Scientist: The target is an acetyltransferase (GNAT) domain-containing protein from Rhodobacterales, with this sequence: MTPTRARLRHMPALLAILWAHTRAPDQTAPAQPIVARPRRADIVLMARIILRRWVWISFDDTGPAGFLARDGARVHALYVHPRAQRRGHGSALLRHAKSAIPTGDWLELWTLQDNAPARAFYAAHGFDVARFGTGMGNDENLPDLHLVWQAKAAA

The starting minibinder is: MLSEDSKEDIEVFVEIWKELFGDIEEYKEEALEQIMEYFKQMKEENPNMSEEELLDEFFEVFEEYDEGAKEAFKEIKEEFLKRLKEQ

Computed backbone of the complex, before any changes:
């Protein structure tokens, strides 16, 4: 399960993964009062980060199962398709990102404080809390958590 | 001659551009940056093709995919070619 760098042809599948986590709820769930985020913003951003070579894909037998977007030391996104969760894709992507970090440097990311599964996942992968944030300025304006992992030197 | 994977890459880019950029002036700089970056990657992946051959195939797929895109991209194509000469 070795991640592969994303290409433009993967965009429909990567957007499907992203939107599976951010799409509107079905008829049985409360609708958001305003669906303010245009799909254009996601699509423009996805094309940009693929072309910047930030995006890596973990595949299963049916195609892209998860992706990670990283700019140097900062992970901007890590998503696994709901159908493929708990099958090692998230761990494979995160290990790949860690392998790019020089000894003594760190990998960082933010997640919502209320996202207990994400917090548990990153804790299990050796991330520590650097800061609890108010979330002012993030997309949700909800409290977030700054997580860091430092590549250890052999002592 | 571009691979089928490379042609598919271009087709997806054109589909995204056409559907999403209702006002080309609003996204012109972003589109130019994305086209420049993609073309750089095409050159790296196709070292046996001349730049002229790559340009011909790139814009052939781009324009063939959507006839309406020809007029919308004329200014962007001219600016893209200008930036390539300045590299």
């Amino acid at each position: 399960m070795t991640p592969t760098r994303a290409r433009l042809r993967h965009m429909p599948a990567l957007l499907a993964i992203l939107w599976a986590h951010t799409r509107a709820p079905d008829q049985t769930a409360p609708a958001q009062p305003i669906v303010a985020r245009p799909r254009r913003a996601d699509i423009v951003l996805m094309a940009r980060i693929i072309l910047r070579r930030w995006v890596w894909i973990s595949f299963d037998d049916t195609g892209p199962a998860g992706f990670l977007a990283r700019d140097g030391a900062r992970v901007h996104a890590l998503y696994v398709h709901p159908r493929a969760q708990r099958r090692g894709h998230g761990s494979a992507l995160l290990r790949h990102a860690k392998s790019a970090i020089p000894t003594g440097d760190w990998l960082e990311l933010w997640t919502l404080q209320d996202n207990a599964p994400a917090r548990a996942f990153y804790a299990a992968h050796g991330f520590d809390v650097a800061r609890f944030g108010t979330g002012m300025g993030n997309d949700e304006n909800l409290p977030d958590l700054h997580l860091v992992w430092q590549a250890k030197a052999a002592a | 001659m571009l691979s089928e994977d490379s042609k598919e890459d271009i087709e997806v880019f054109v589909e995204i551009w056409k559907e999403l950029f209702g006002d080309i002036e609003e996204y012109k700089e972003e589109a130019l940056e994305q086209i420049m970056e993609y073309f750089k990657q095409m050159k790296e992946e196709n070292p046996n093709m001349s730049e002229e051959e790559l340009l011909d195939e790139f814009f052939e797929v781009f324009e063939e995919y959507d006839e309406g895109a020809k007029e919308a991209f004329k200014e962007i194509k001219e600016e893209f070619l200008k930036r390539l000469k300045e590299q």

All structures and binding effects we discuss are inferred by computation, not measured.

The first candidate combines L20F and E44F. Is any binding penalty predicted?

Colleague: Yes, a penalty. In helix 1 of the binder, L20 only grazes the target's R40, while E44 in helix 2 forms a salt bridge with the target's R53. Phenylalanine adds bulk at the first site and removes the charge at the second. No reliable bound arrangement emerges, and either substitution could be responsible.

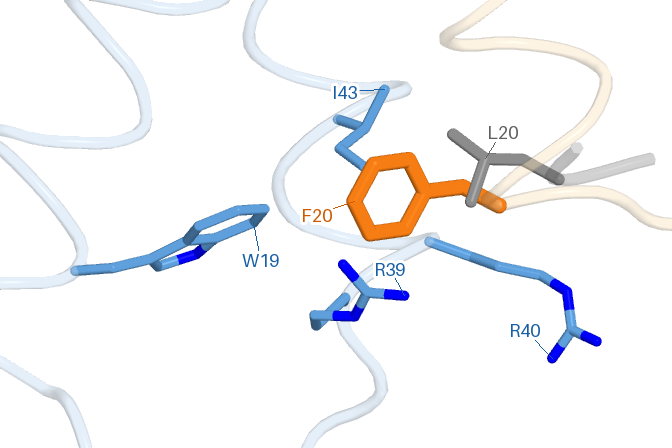
L20F on the parent's pose near target W19, R39, R40 and I43, with the old side chain gray, the new one orange and target residues blue. The close-ups each come from a single predicted structure, whose polar contacts are dashed; some don't hold up in repeat predictions, and the text doesn't count them.

Scientist: True or false: E8S would outperform the parent sequence in binding the target.

Colleague: False, it is predicted to underperform. E8, in helix 1, rests against the target's R9. Serine is shorter and uncharged, so it may cover that arginine poorly, though the candidate's placement is too uncertain to tell.

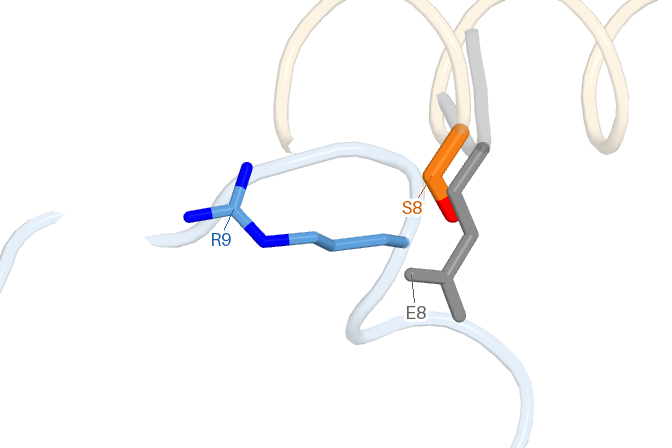
E8S on the parent's pose, beside target R9.

Scientist: Assuming E44D were built, would it beat the parent sequence?

Colleague: Probably not; it is expected to fall short. Aspartate keeps the charge that pairs E44 with the target's R53, but is one methylene shorter. Reach may matter in this parent, although there is no dependable model of the new contacts.

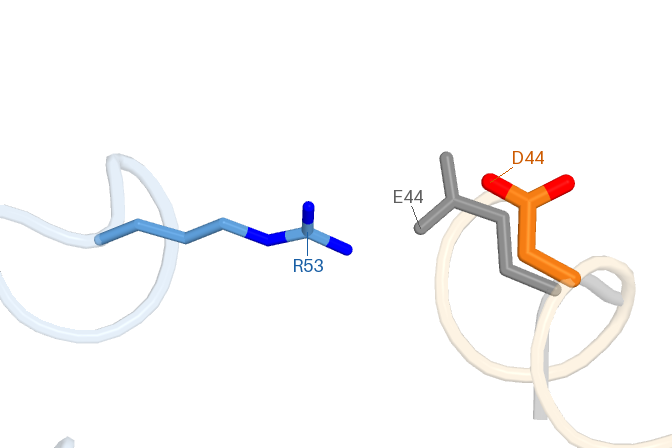
E44D on the parent's pose, beside target R53.

Scientist: Does D5E favour or disfavour binding?

Colleague: It favours binding in the prediction, so D5E joins the parent sequence. D5, early in helix 1, both packs against the target's R9 and forms a salt bridge with it. E5 keeps only the packing, so the contacts don't explain the gain. Glutamate generally suits a helix better than aspartate, which might contribute.

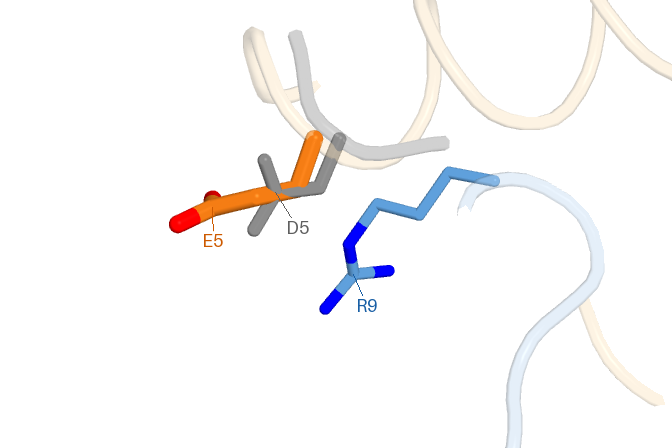
D5E beside target R9.

Scientist: Relative to that parent, is E19K a tighter or a looser binder?

Colleague: Much looser, by prediction. E19, in helix 1, makes a salt bridge with the target's R39, and the lysine candidate finds no convincing way to dock. Reversing the charge plausibly turns attraction into repulsion on this arginine-rich surface.

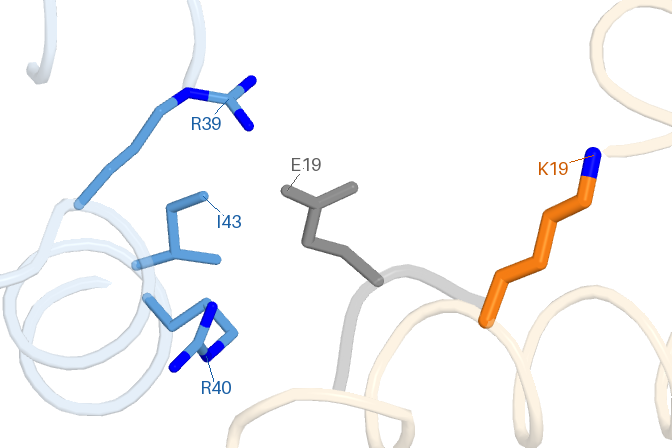
E19K on the parent's pose, near target R39, R40 and I43.

Scientist: Does Q34V improve recognition of the target?

Colleague: No, predicted recognition worsens sharply. Q34, in helix 2, lies against the target's L51. Valine is shorter, branches close to the backbone and lacks the amide. It may fit poorly in this particular parent, but the modelled complex is too uncertain to show why.

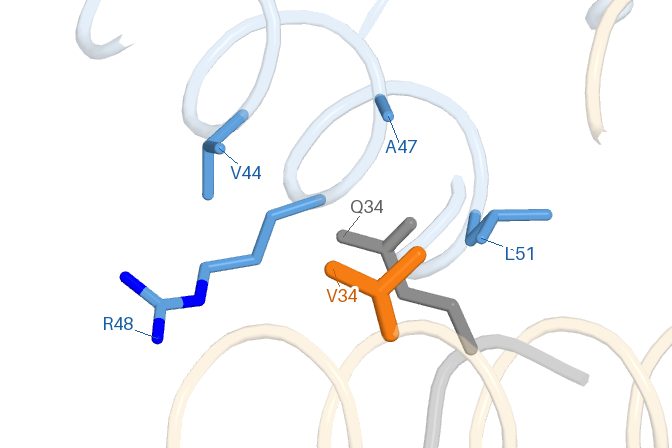
Q34V near target V44, A47, R48 and L51.

Scientist: Any binding penalty from E19A together with E44R?

Colleague: Yes, a large predicted penalty, with no trustworthy placement on the target. Alanine cannot make E19's salt bridge to target R39, and arginine at binder position 44 would face target R53 with a like charge. Both are plausible costs, and this candidate cannot separate them.

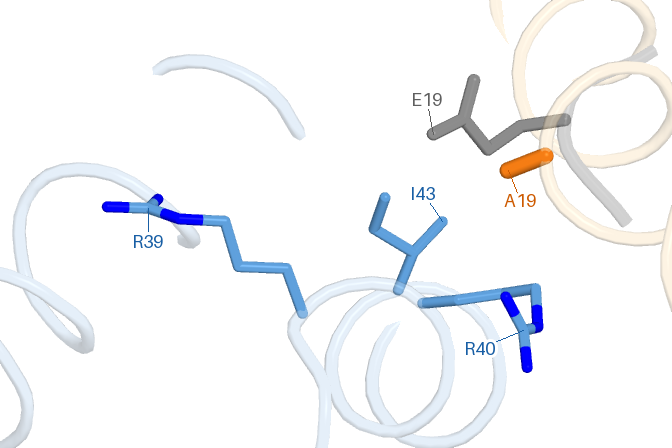
E19A near target R39, R40 and I43.

Scientist: True or false: Y27M would outperform the parent sequence.

Colleague: False, it is expected to underperform badly. Y27, in helix 2, lays its ring against the target's V44. Methionine is hydrophobic but flexible, and may be a poor replacement for that broad, rigid face. Its own contacts can't be established.

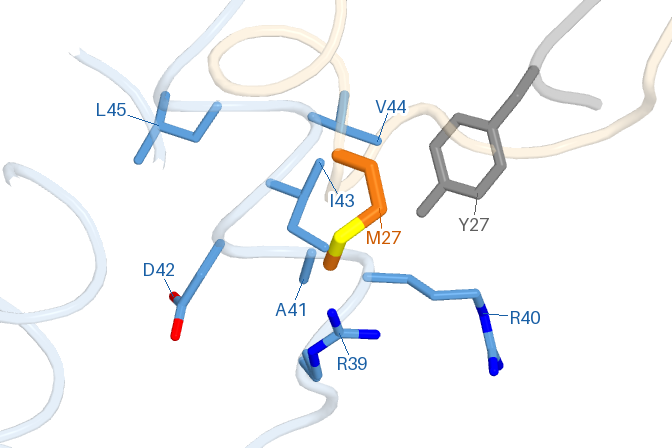
Y27M on the parent's pose, near target residues including R40, I43 and V44.

Scientist: If E19D were built, would it beat the parent sequence?

Colleague: Probably not; the prediction has it falling short, again without a settled bound structure. Aspartate keeps the charge that draws E19 to the target's R39, but has less reach. The loss is milder than with lysine, suggesting that both charge and length count here.

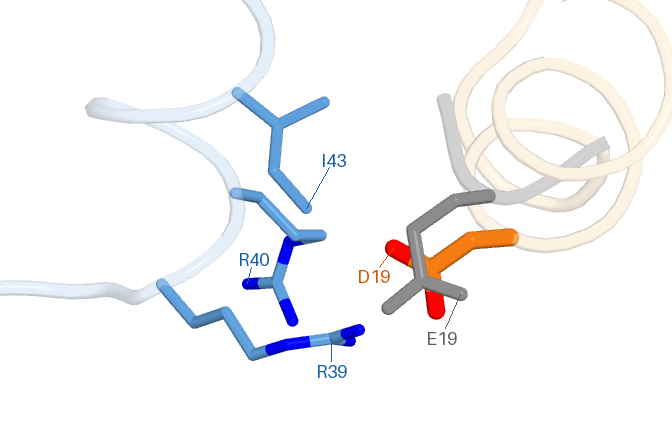
E19D on the parent's pose, near target R39, R40 and I43.

Scientist: Comment on whether F13L favours or disfavours binding.

Colleague: It favours predicted binding, and is carried forward alongside D5E. F13, in helix 1, packs against the target's L8, whereas L13 makes no lasting contact. Elsewhere, the binder's D9 gains a hydrogen bond to the backbone of target L8 and stops packing against target R9, while binder E19 now leans on target I43. The smaller side chain may let the helix settle differently.

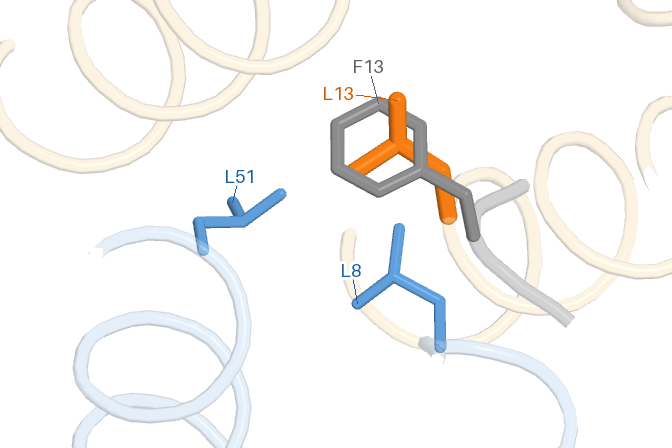
F13L near target L8 and L51.

Scientist: Is F21M tighter or looser than this parent?

Colleague: Neither; predicted affinity is about the same, so the parent sequence stays. Position 21 is in a binder loop, where neither phenylalanine nor methionine holds any contact with the target. Binder E19 gains a backbone hydrogen bond to target R40, with no evident benefit.

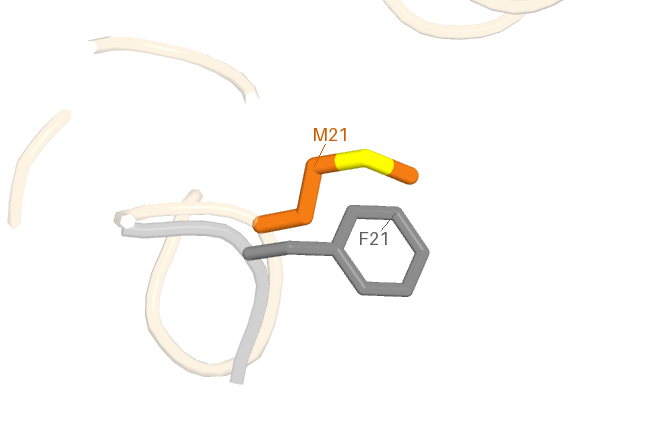
F21M, with no target residue close enough to be drawn.

Scientist: Do E5F and Y27E together improve recognition?

Colleague: No, computed recognition is far worse, and the binder has no clear position on the target. E5F removes an acid lying against target R9, while Y27E puts a charge where a ring covers the hydrophobic target V44. The result fits the idea that position 27 prefers its ring, but E5F could also be responsible.

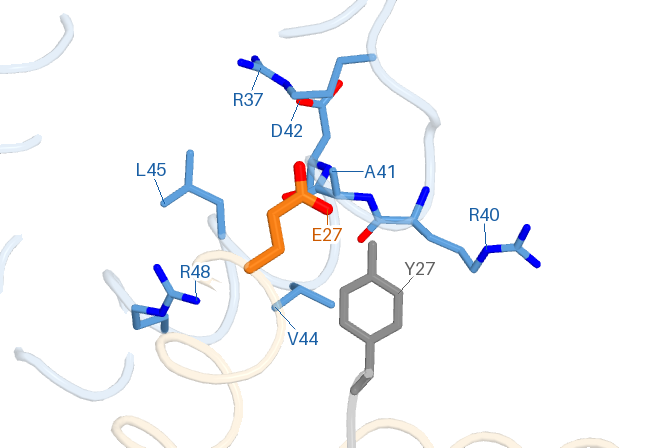
Y27E on the parent's pose, near target residues including R40, V44 and R48.

Scientist: Any binding penalty from L20G combined with Q34V?

Colleague: None; it's a large predicted bonus, and both substitutions enter the parent sequence. Beforehand, binder L20 packs against target V44, while binder Q34 hydrogen-bonds to that valine's backbone and touches target L51. Afterwards, G20 makes no persistent contact and V34 sits against the target's small, nonpolar A47. Binder L13 now reaches target L8, binder Y27 meets target R40, and binder E30 packs against target R48. Binder Q41 and E44 let go of target R53.

Trimming both side chains may let the helices seat more snugly. Q34V alone is strongly unfavourable in the earlier parent, so its effect seems to depend on L20G, F13L or both. L20G has no separate test, so the credit goes to the pair.

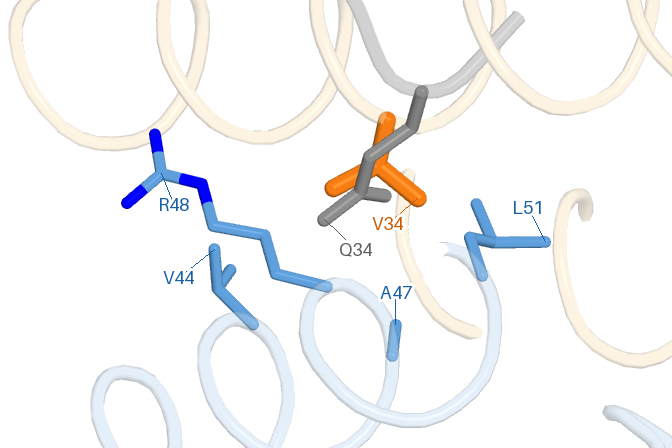
Q34V near target V44, A47, R48 and L51.

Scientist: True or false: I16L would outperform the new parent sequence.

Colleague: False, it is predicted to underperform by a wide margin. I16, in helix 1, packs against the target's M11, and leucine touches both M11 and I43. Binder E5 also gains a salt bridge to target R9, and binder D9 packs against target R7. However, D9 loses its salt bridge to target R9, binder E30 stops packing against target R48, and binder Q41 loses its hydrogen bond to the backbone of target L51. Moving the side chain's branch point may shift the whole interface.

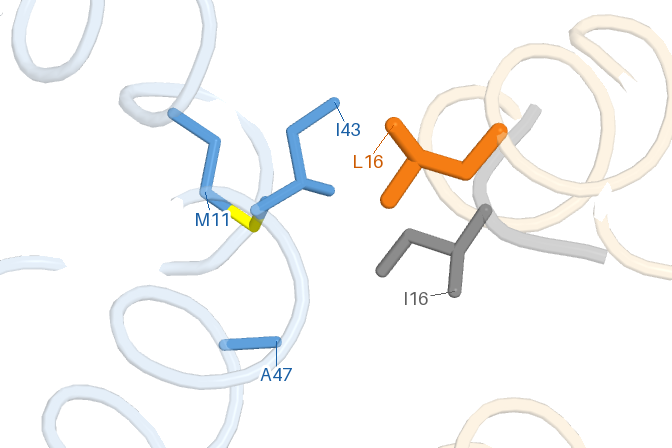
I16L near target M11, I43 and A47.

Scientist: Assuming I16L and E33P were built together, would they beat the parent sequence?

Colleague: Probably not; they are expected to fall far short. L16 again adds target I43 to the M11 contact. E33, in helix 2, forms a salt bridge with target R48, while proline holds no contact. Binder Y27 comes away from target R40 and V44, and binder E30 loses its packing on target R48. New contacts from binder E5 and V12 to target R9, and binder E26 to target R40, evidently don't compensate. Since I16L is costly alone, proline's share is unclear.

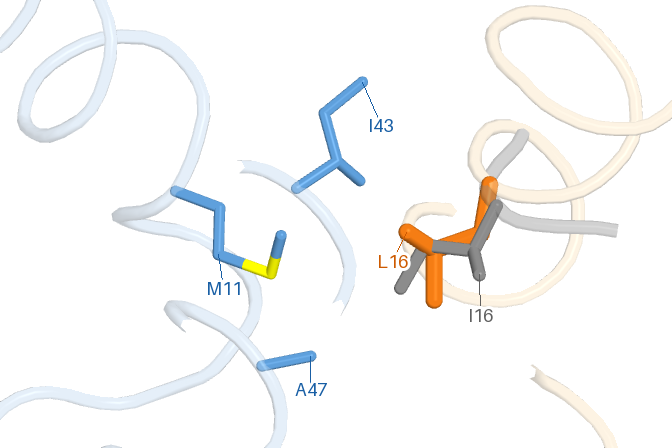
I16L, from the candidate that also carries E33P, near target M11, I43 and A47.

Scientist: Does E37D with L81K favour or disfavour binding?

Colleague: The pair strongly disfavours it in the prediction. In helix 2, E37 packs against target L51, whereas D37 forms a salt bridge with target R48 instead. Position 81, in helix 4, stays clear of the target with either residue. The binder also loses Y27's packing on target V44, E30's on target R48, and Q41's hydrogen bond to the backbone of target L51. The shorter acid may pull helix 2 out of place, or lysine may disturb the binder's fold.

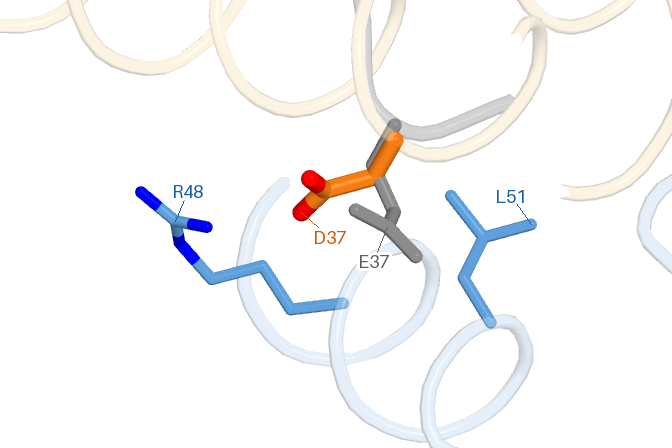
E37D near target R48 and L51.

Scientist: Is E33P by itself tighter or looser than the parent sequence?

Colleague: Much looser, as computed, with no credible docked structure. Proline cannot keep E33's salt bridge to target R48. It also lacks the backbone NH that a helix needs, so it may distort helix 2 as well.

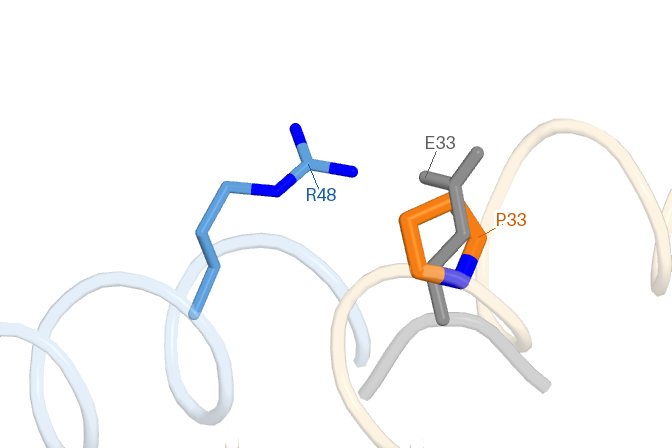
E33P beside target R48.

Scientist: Which design comes out best overall?

Colleague: The one carrying D5E, F13L, L20G and Q34V, which is predicted to bind far better than the start and has a confidently modelled interface. Its sequence is: MLSEESKEDIEVLVEIWKEGFGDIEEYKEEALEVIMEYFKQMKEENPNMSEEELLDEFFEVFEEYDEGAKEAFKEIKEEFLKRLKEQ

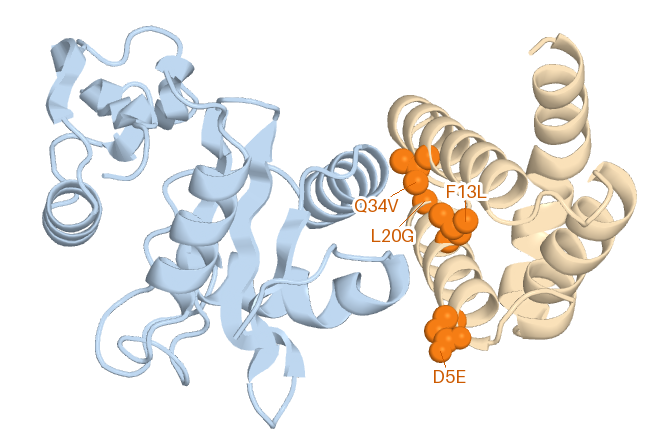
The final complex, with the target pale blue, the binder pale orange and side chains that differ from the start as orange spheres.

Scientist: What does this target want from a binder?

Colleague: The predictions favour two helices that cover its hydrophobic residues and offer acids to the surrounding arginines. On helix 1, binder E5 and E8 lie against target R9, and binder D9 pairs with target R7 and R9. The nonpolar V12, L13 and I16 of the binder cover target L8 and M11, with leucine preferred to phenylalanine at 13 and isoleucine to leucine at 16. Glutamate is favoured at binder position 19, which ends up against target I43.

On helix 2, the predictions favour the Y27 ring against target R40 and V44, and glutamates at 30 and 33 beside target R48. Binder E37, Y38 and Q41 surround target L51, and binder E45 pairs with target R7. Valine at binder position 34, against target A47, is favoured only in the company of G20 and L13.

They argue against shortening the binder's glutamates, placing positive charge opposite the target's arginines, replacing the ring at 27 or putting proline into helix 2. An added salt bridge or hydrophobic contact is not enough by itself, since the modelled gains seem to depend on how both helices sit together.